# Editing an antibody Fv against a Chloroflexota DUF4332 protein

The starting design was an antibody Fv set against a largely helical patch of a DUF4332 domain-containing protein from unclassified Chloroflexota, possibly a single domain of it. All structures and binding changes here were computed, and none was observed experimentally. Numbering runs sequentially along each chain.

Target: MEIVLELVKLSDLARLPGVMGIRARLYYAAGIDSVEKMAGSEPQALLRLTADFVGWTGFEGIPPLPKEVSSTIANARKLPKVVEW

Starting Fv: VH: DVQLQESGPSLVKPSQTLSLTCSVTGDSISSGLWSWIRKFPGNRLEYMGFVIRLGRTNYNPSLKSRISITRDTSKNQYYLDLNSVTTEDTATYYCANYFLGYWGQGTLVTVSA VL: DIVLTQSPATLSVTPGNSVSLSCRASQSIDENLHWYQQKSHESPRLLIKYADELESGIPSRFSGSGSGTDFTLSINSVETEDFGMYFCQQSENQPFTFGGGTKLEIK

Co-folded model of the target and the binder:
């Protein structure tokens, strides 16, 4: 059940341009686990969240850049929710 | 909205293990960063540690081998075990999320013979 | 560990006046300083994150400033509901640490 829910949430996030693989896992692990949460994020706050999460946890990968974060949030605000959980 | 609630015994004897549960509603603990904090008599706060996805943890070094933070995502709960307690571990224990913007109500645990 | 020193330990104020609370870090923490309020018998409440970002739902009479080692929480026109304890907390280095608190009380 929980493994299936995680995969569904990662697949939902992956609908966003440039959010696949390790990037989707970063957002999910840091608590941004849906397009809806992404759409509700403030760009500077999300940038700080991802950088802090990588630094505090040793997450493999680099945090997203400012332009990437702003674009991802904007794209999330345009997408409808396609999976209910 | 996210709500956190601590539960467990209010009295623990020295040398025993202090065990607490944080029950979370309104969000899943499968993602994000979930913390334990305690407040000693005299208003001193101490950040104890956190748990994240896959059960990975980060602990305050002052608590080293005494602390364990675990989780059960099927129950949406995470836990604190603090072993070998002394009276100096008497405190109000809080669970909180990553931003410390959502805190439980706190539970007083007294360590006394 | 990074030590956060809050001053004064107690601050007495008449409602309507403005106050400033100080938090000093033992080494630079950039902007990674957060402010909490805790009233009697309540859990801490996040007021300010990252030195100067007001948390959603917190009245605009609260503001934060500072960077590096010296930080200030300001309350413009203190209201009776503002009395209680105020803590700073750093997230620059693990373990995260809190200041010793400032008690804001009615004069």
């Amino acid at each position: 059940m929980e493994i299936v829910l995680e995969l569904v949430k990662l697949s939902d996030l992956a609908r966003l341009p440039g959010v696949m693989g390790i990037r989707a896992r970063l957002y999910y692990a840091a608590g941004i686990d849906s397009v809806e949460k992404m759409a509700g994020s403030e760009p500077q706050a999300l940038l700080r969240l991802t950088a802090d999460f990588v630094g505090w946890t040793g997450f493999e990968g680099i945090p997203p850049l400012p332009k990437e974060v702003s674009s991802t949030i904007a794209n999330a605000r345009k997408l409808p929710k396609v999976v209910e959980w | 909205d996210v709500q956190l609630q601590e539960s467990g015994p209010s009295l623990v004897k020295p040398s025993q293990t202090l065990s607490l549960t944080c029950s979370v509603t309104g969000d899943s603990i499968s993602s994000g960063l979930w913390s334990w904090i305690r407040k000693f008599p005299g208003n001193r706060l101490e950040y104890m540690g956190f748990v994240i996805r896959l059960g990975r943890t980060n602990y305050n070094p002052s608590l080293k081998s005494r602390i364990s933070i675990t989780r059960d995502t099927s129950k949406n709960q995470y836990y604190l075990d603090l072993n070998s307690v002394t009276t100096e571990d008497t405190a109000t224990y809080y669970c909180a999320n990553y931003f410390l913007g959502y805190w439980g109500q706190g539970t007083l645990v007294t360590v006394s013979a | 560990d990074i030590v956060l020193t809050q001053s004064p330990a107690t601050l007495s104020v008449t409602p309507g006046n403005s106050v400033s609370l100080s938090c000093r870090a033992s080494q630079s923490i950039d902007e990674n300083l957060h402010w909490y309020q805790q009233k009697s018998h309540e859990s801490p409440r996040l007021l300010i994150k990252y030195a100067d970002e007001l948390e959603s739902g917190i009245p605009s009479r609260f503001s934060g400033s500072g960077s590096g080692t010296d930080f200030t929480l300001s309350i413009n026109s203190v209201e009776t509901e503002d009395f209680g304890m105020y803590f700073c907390q750093q997230s620059e280095n693990q373990p995260f640490t809190f200041g010793g608190g400032t008690k804001l009380e009615i004069k």

Heavy-chain Leu33 and Tyr98 and light-chain Ser91, Gln94 and Phe96 surrounded the target's Trp56. Nearby, heavy-chain Ile52 lay against target Phe53 and Thr57. Salt bridges joined heavy-chain Asp27 to target Lys37, heavy-chain Arg53 to Glu6, and light-chain Glu53 to Arg48. This design was the first reference, meaning the best so far, on which edits were made and judged.

## Design 1: heavy-chain 31 and 101, light-chain 94

Alanine in place of heavy-chain Ser31, aspartate in place of heavy-chain Gly101 and arginine in place of light-chain Gln94 together scored below the reference. Ser31 (CDR-H1) had hydrogen-bonded to target Asp33, which alanine's side chain cannot do. Gln94 (CDR-L3) had bonded to the target's Trp56 backbone, while Gly101 (CDR-H3) had no regular partner. The new complex could not be placed reliably, and no single edit could be blamed.

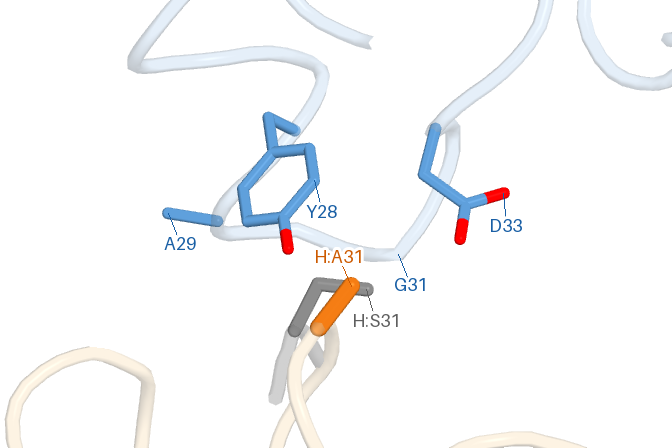
Alanine in place of heavy-chain Ser31 near target Tyr28, Ala29, Gly31 and Asp33, with the old side chain gray, the new one orange and the target blue. Each close-up shows one of several predicted models, with close polar atoms joined by dashes; the description keeps to bonds found in a majority of the models.

## Design 2: heavy-chain 52

Aspartate in place of heavy-chain Ile52 was predicted to diminish binding. This CDR-H2 isoleucine had rested on target Phe53 and Thr57, and a carboxylate may have been costly to bury there in this arrangement. No dependable pose emerged to check that.

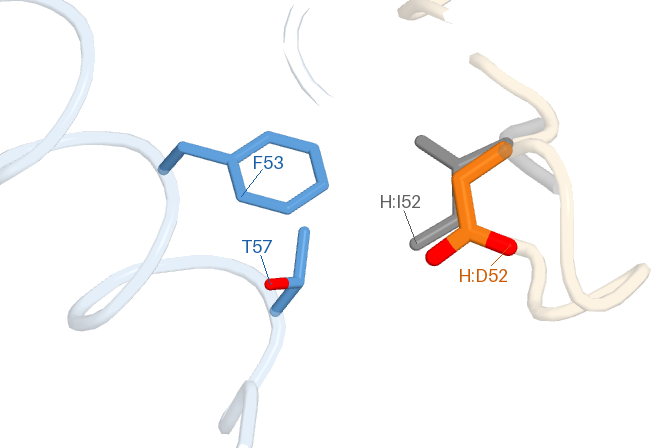
Aspartate in place of heavy-chain Ile52, with target Phe53 and Thr57.

## Design 3: heavy-chain 56 and 99, light-chain 50

With tyrosine in place of both heavy-chain Arg56 and Phe99, and phenylalanine in place of light-chain Tyr50, the design came out behind in the prediction. Arg56 (CDR-H2) had hydrogen-bonded to the target's Thr57 backbone, and Phe99 (CDR-H3) had no consistent contact. Tyr50 (CDR-L2) had leaned on target Arg48 and bonded to Asp52, so losing its hydroxyl may have contributed, although the new placement was uncertain.

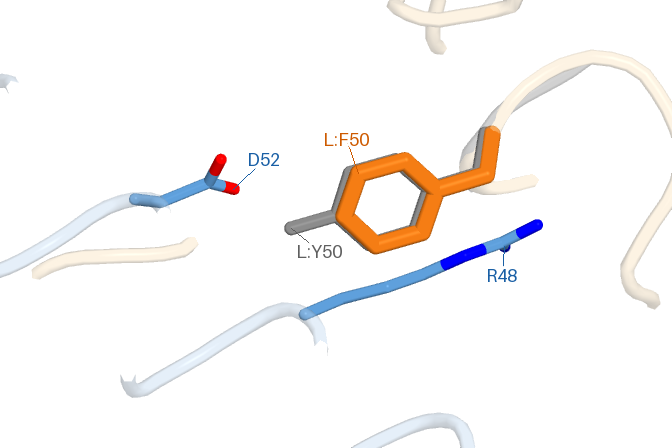
Phenylalanine in place of light-chain Tyr50, overlaid on the earlier pose, with target Arg48 and Asp52.

## Design 4: heavy-chain 29 and 52, light-chain 94

Arginine in place of heavy-chain Ile29, aspartate in place of heavy-chain Ile52 and arginine in place of light-chain Gln94 scored far above the reference. The pose shifted. Arg29 (CDR-H1) grazed target Lys37, where isoleucine had made no lasting contact. Asp52 stayed against target Phe53 but left Thr57, which heavy-chain Leu33 picked up. Arg94 kept the hydrogen bond to the target's Trp56 backbone without glutamine's packing.

Elsewhere, heavy-chain Arg53 gained a bond to the target's Tyr28 backbone, while heavy-chain Asp27 lost both its bridge to Lys37 and its like-charge approach to Asp33. Two of these edits had appeared in losing designs, so the benefit may have depended on the combination and its new seating. All three were carried forward in the new reference.

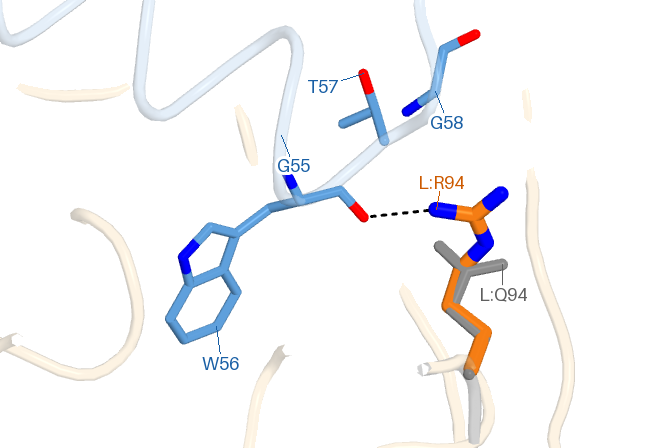
Arginine in place of light-chain Gln94, with the old binder overlaid on the new pose, beside target Gly55, Trp56, Thr57 and Gly58.

## Design 5: heavy-chain 100

The predicted effect of glutamine in place of heavy-chain Leu100 was strongly negative. In the reference, this CDR-H3 leucine packed against target Trp56, whereas glutamine found no stable partner. Heavy-chain Leu33 and Asp52 also lost their contacts with target Thr57 and Phe53, respectively. Despite new contacts elsewhere, a polar amide seemed a poor substitute for hydrocarbon beside the indole.

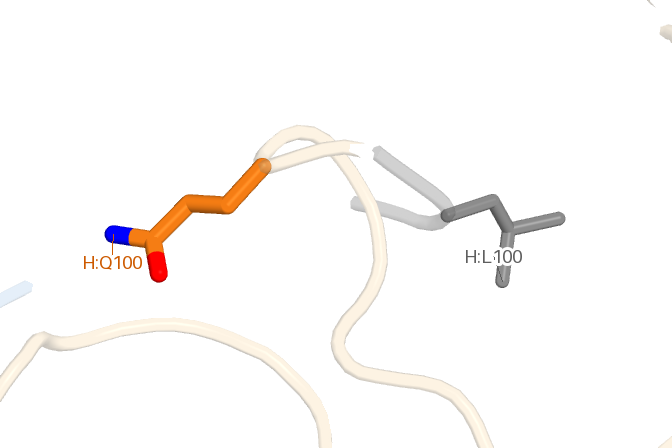
Glutamine in place of heavy-chain Leu100, with the old binder overlaid on the new pose and no target residue close enough to draw.

## Design 6: heavy-chain 56

Asparagine in place of heavy-chain Arg56 scored about level with the reference, which was retained. Arginine had been lying against target Phe59, and the shorter asparagine made no persistent contact. That packing apparently contributed little.

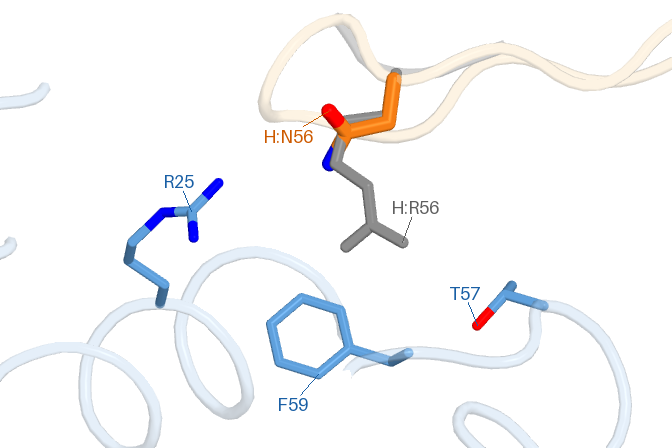
Asparagine in place of heavy-chain Arg56, with target Arg25, Thr57 and Phe59.

## Design 7: heavy-chain 34

Glutamine in place of heavy-chain Trp34 was predicted to boost binding. Neither residue steadily touched the target, so direct contacts did not explain the gain. However, heavy-chain Ser28, also in CDR-H1, now rested on target Gly31 and hydrogen-bonded to its backbone and to Lys37. Removing the bulky ring may have let the loop settle differently. This design became the reference.

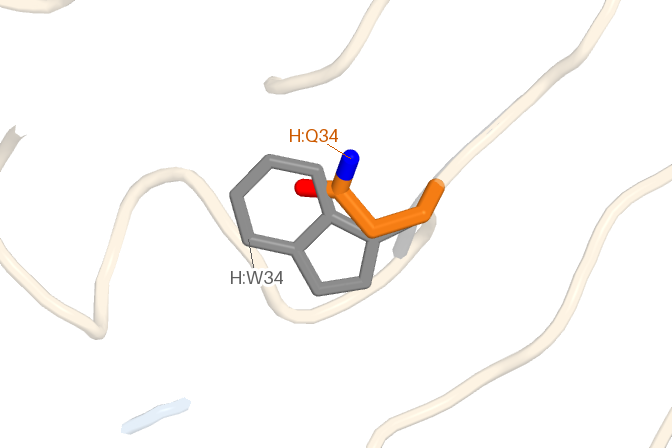
Glutamine in place of heavy-chain Trp34, with no target residue near enough to be shown.

## Design 8: heavy-chain 27

Asparagine in place of heavy-chain Asp27 was inferior by the score. Aspartate had only brushed target Lys37, and asparagine lost even that. Heavy-chain Ser28 gave up its bonds to target Gly31 and Lys37, although heavy-chain Gly32 and Leu33 gained contacts. The negative charge may have helped hold CDR-H1 near the lysine.

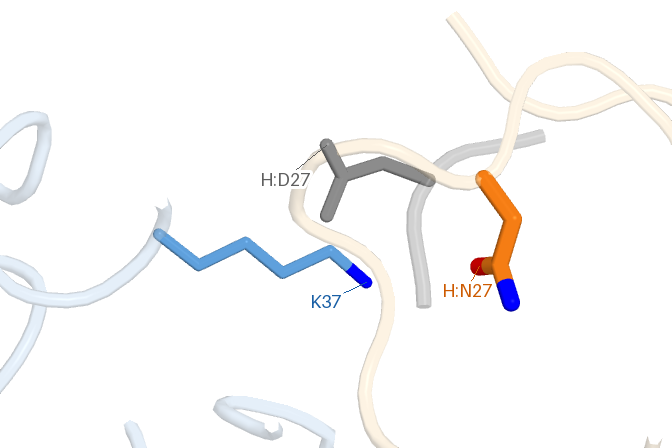
Asparagine in place of heavy-chain Asp27, with target Lys37.

## Design 9: light-chain 91

Arginine in place of light-chain Ser91 came out far behind in the prediction. Like the CDR-L3 serine, it packed against target Trp56, and it added a hydrogen bond through its own backbone. Yet heavy-chain Ser28 left target Gly31, and heavy-chain Arg29 left Ile32. A long, charged side chain beside the tryptophan may have unsettled the wider fit.

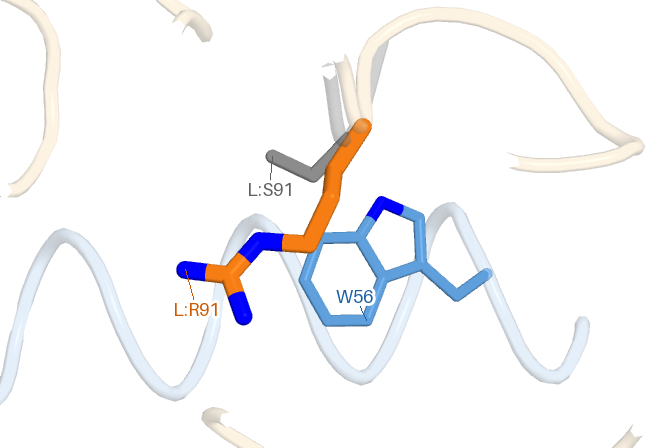
Arginine in place of light-chain Ser91, with the old binder overlaid on the new pose, beside target Trp56.

## Design 10: heavy-chain 56

Tyrosine in place of heavy-chain Arg56 scored below the reference. Arginine had packed against target Phe59, close to the like-charged Arg25, while tyrosine merely skimmed Thr57. Heavy-chain Ser28 and Arg29 lost contacts too. Since asparagine had been tolerated, the rigid ring was a likelier cause than the missing arginine.

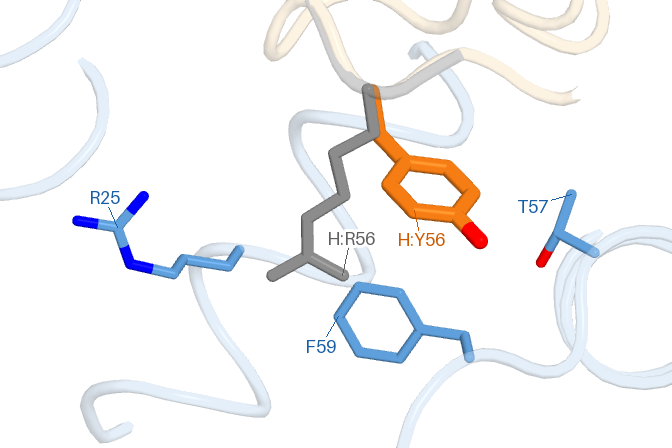
Tyrosine in place of heavy-chain Arg56, with target Arg25, Thr57 and Phe59.

## Design 11: heavy-chain 33 and 50, light-chain 96

Phenylalanine in place of heavy-chain Leu33, methionine in place of heavy-chain Phe50 and tyrosine in place of light-chain Phe96 had a negative predicted effect. Phe33 (CDR-H1) added target Phe53 to its Trp56 and Thr57 contacts, and Met50 (CDR-H2) stayed on Thr57. Tyr96 (CDR-L3) kept its packing on target Trp56 and added a bond to that residue's backbone. Heavy-chain Ser28 lost its bonds, however, so the local gains may have cost the fit elsewhere.

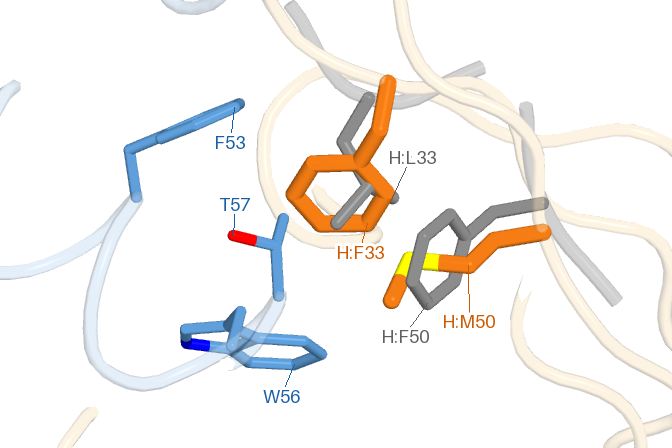
Phenylalanine in place of heavy-chain Leu33 and methionine in place of heavy-chain Phe50, with target Phe53, Trp56 and Thr57.

## Design 12: heavy-chain 56 and 100, light-chain 50

Lysine in place of heavy-chain Arg56, arginine in place of heavy-chain Leu100 and leucine in place of light-chain Tyr50 were predicted to diminish binding sharply. No trustworthy pose resulted. The edits put a charge where Leu100 had met target Trp56 and removed Tyr50's ability to hydrogen-bond to target Asp52 and Trp56. Either could have mattered, but neither was isolated.

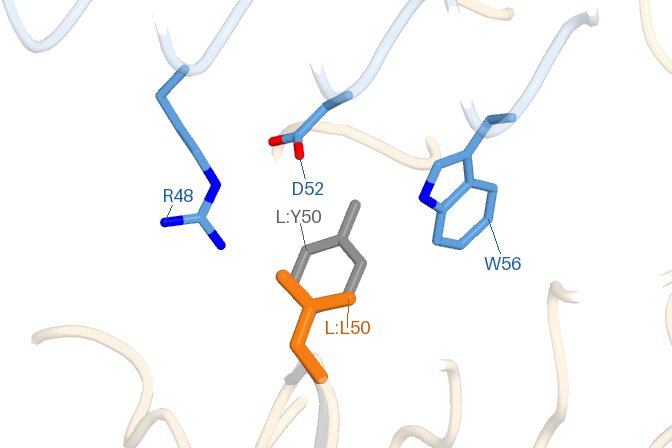
Leucine in place of light-chain Tyr50, overlaid on the earlier pose, with target Arg48, Asp52 and Trp56.

## Design 13: heavy-chain 56

Lysine in place of heavy-chain Arg56, this time alone, left the prediction essentially unchanged, and the reference stood. Lysine neither packed against target Phe59 nor stayed near Arg25. This pointed to the other edits as the source of design 12's loss.

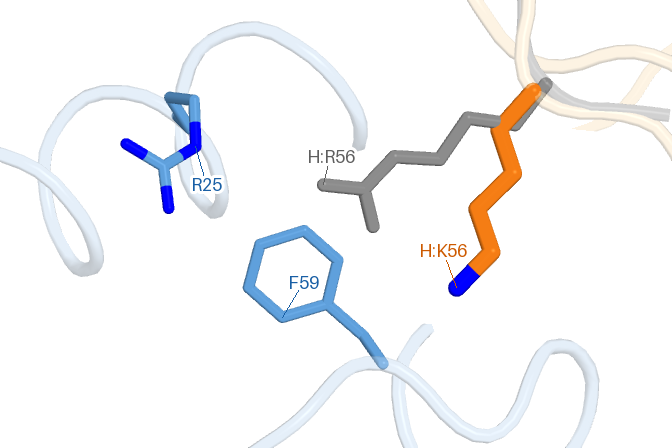
Lysine in place of heavy-chain Arg56, with target Arg25 and Phe59.

## Design 14: light-chain 94

Tryptophan in place of light-chain Arg94 scored far below the reference. Arginine had only lightly touched target Trp56, Thr57 and Gly58. With the pose now uncertain, the contacts could not distinguish added bulk from lost charge as the cause.

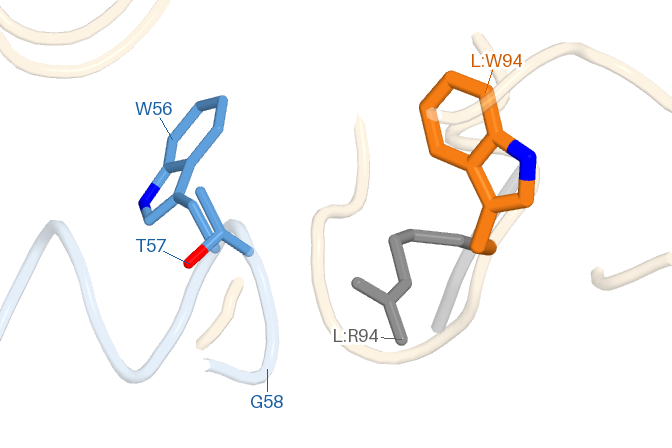
Tryptophan in place of light-chain Arg94, overlaid on the earlier pose, with target Trp56, Thr57 and Gly58.

## Design 15: light-chain 94

Serine in place of light-chain Arg94 was greatly inferior by the score. It made no steady contact, and heavy-chain Ser28 and Arg29 lost contacts with target Gly31 and Lys37, respectively. Because both small and large neutral replacements fared badly, arginine's charge or flexible reach probably mattered more than its faint contacts suggested.

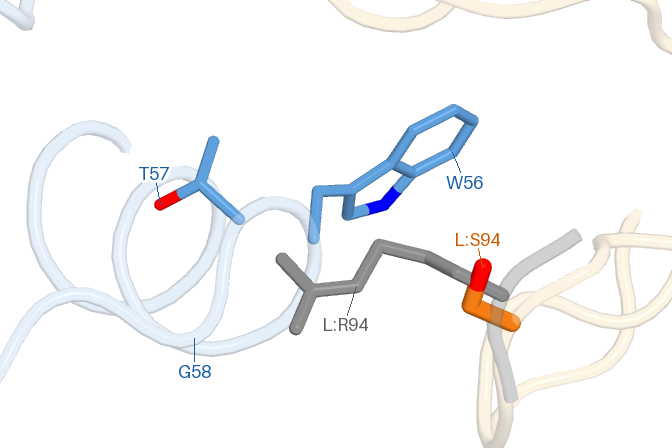
Serine in place of light-chain Arg94, with target Trp56, Thr57 and Gly58.

## The final design and what the target wants

Design 7 was the best overall, scoring far above the start with a confidently modelled interface. It carried heavy-chain Arg29, Gln34 and Asp52, plus light-chain Arg94.

Final Fv: VH: DVQLQESGPSLVKPSQTLSLTCSVTGDSRSSGLQSWIRKFPGNRLEYMGFVDRLGRTNYNPSLKSRISITRDTSKNQYYLDLNSVTTEDTATYYCANYFLGYWGQGTLVTVSA VL: DIVLTQSPATLSVTPGNSVSLSCRASQSIDENLHWYQQKSHESPRLLIKYADELESGIPSRFSGSGSGTDFTLSINSVETEDFGMYFCQQSENRPFTFGGGTKLEIK

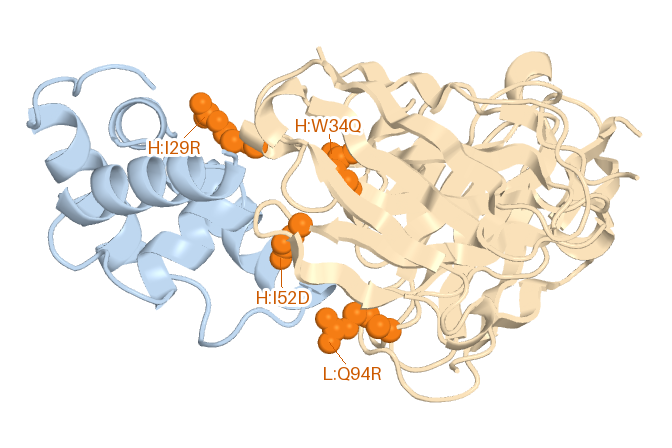
The whole final complex, with the target pale blue, the binder pale orange and side chains that differ from the start as orange spheres.

The predictions favored a largely nonpolar surround for target Trp56, including heavy-chain Leu33, Phe99 and Leu100 and light-chain Phe96, with a small serine at light-chain 91. Around it, light-chain Tyr50 bonded to target Asp52, and salt bridges linked light-chain Glu53 to Arg48, heavy-chain Arg53 to Asp33, and heavy-chain Arg71 to Glu2 and Glu6, though these pairings were not tested individually.

They also favored arginine at light-chain 94, aspartate at heavy-chain 27 and glutamine at heavy-chain 34, with heavy-chain Ser28 reaching target Gly31 and Lys37. Heavy-chain Arg29 and Asp52 were supported only as part of a combination, and heavy-chain 56 accepted arginine, lysine or asparagine. The things to avoid, by these predictions, were a polar side chain at heavy-chain 100, a large charged one at light-chain 91, tyrosine at heavy-chain 56, and extra contacts around target Trp56 that came at the expense of CDR-H1's hold.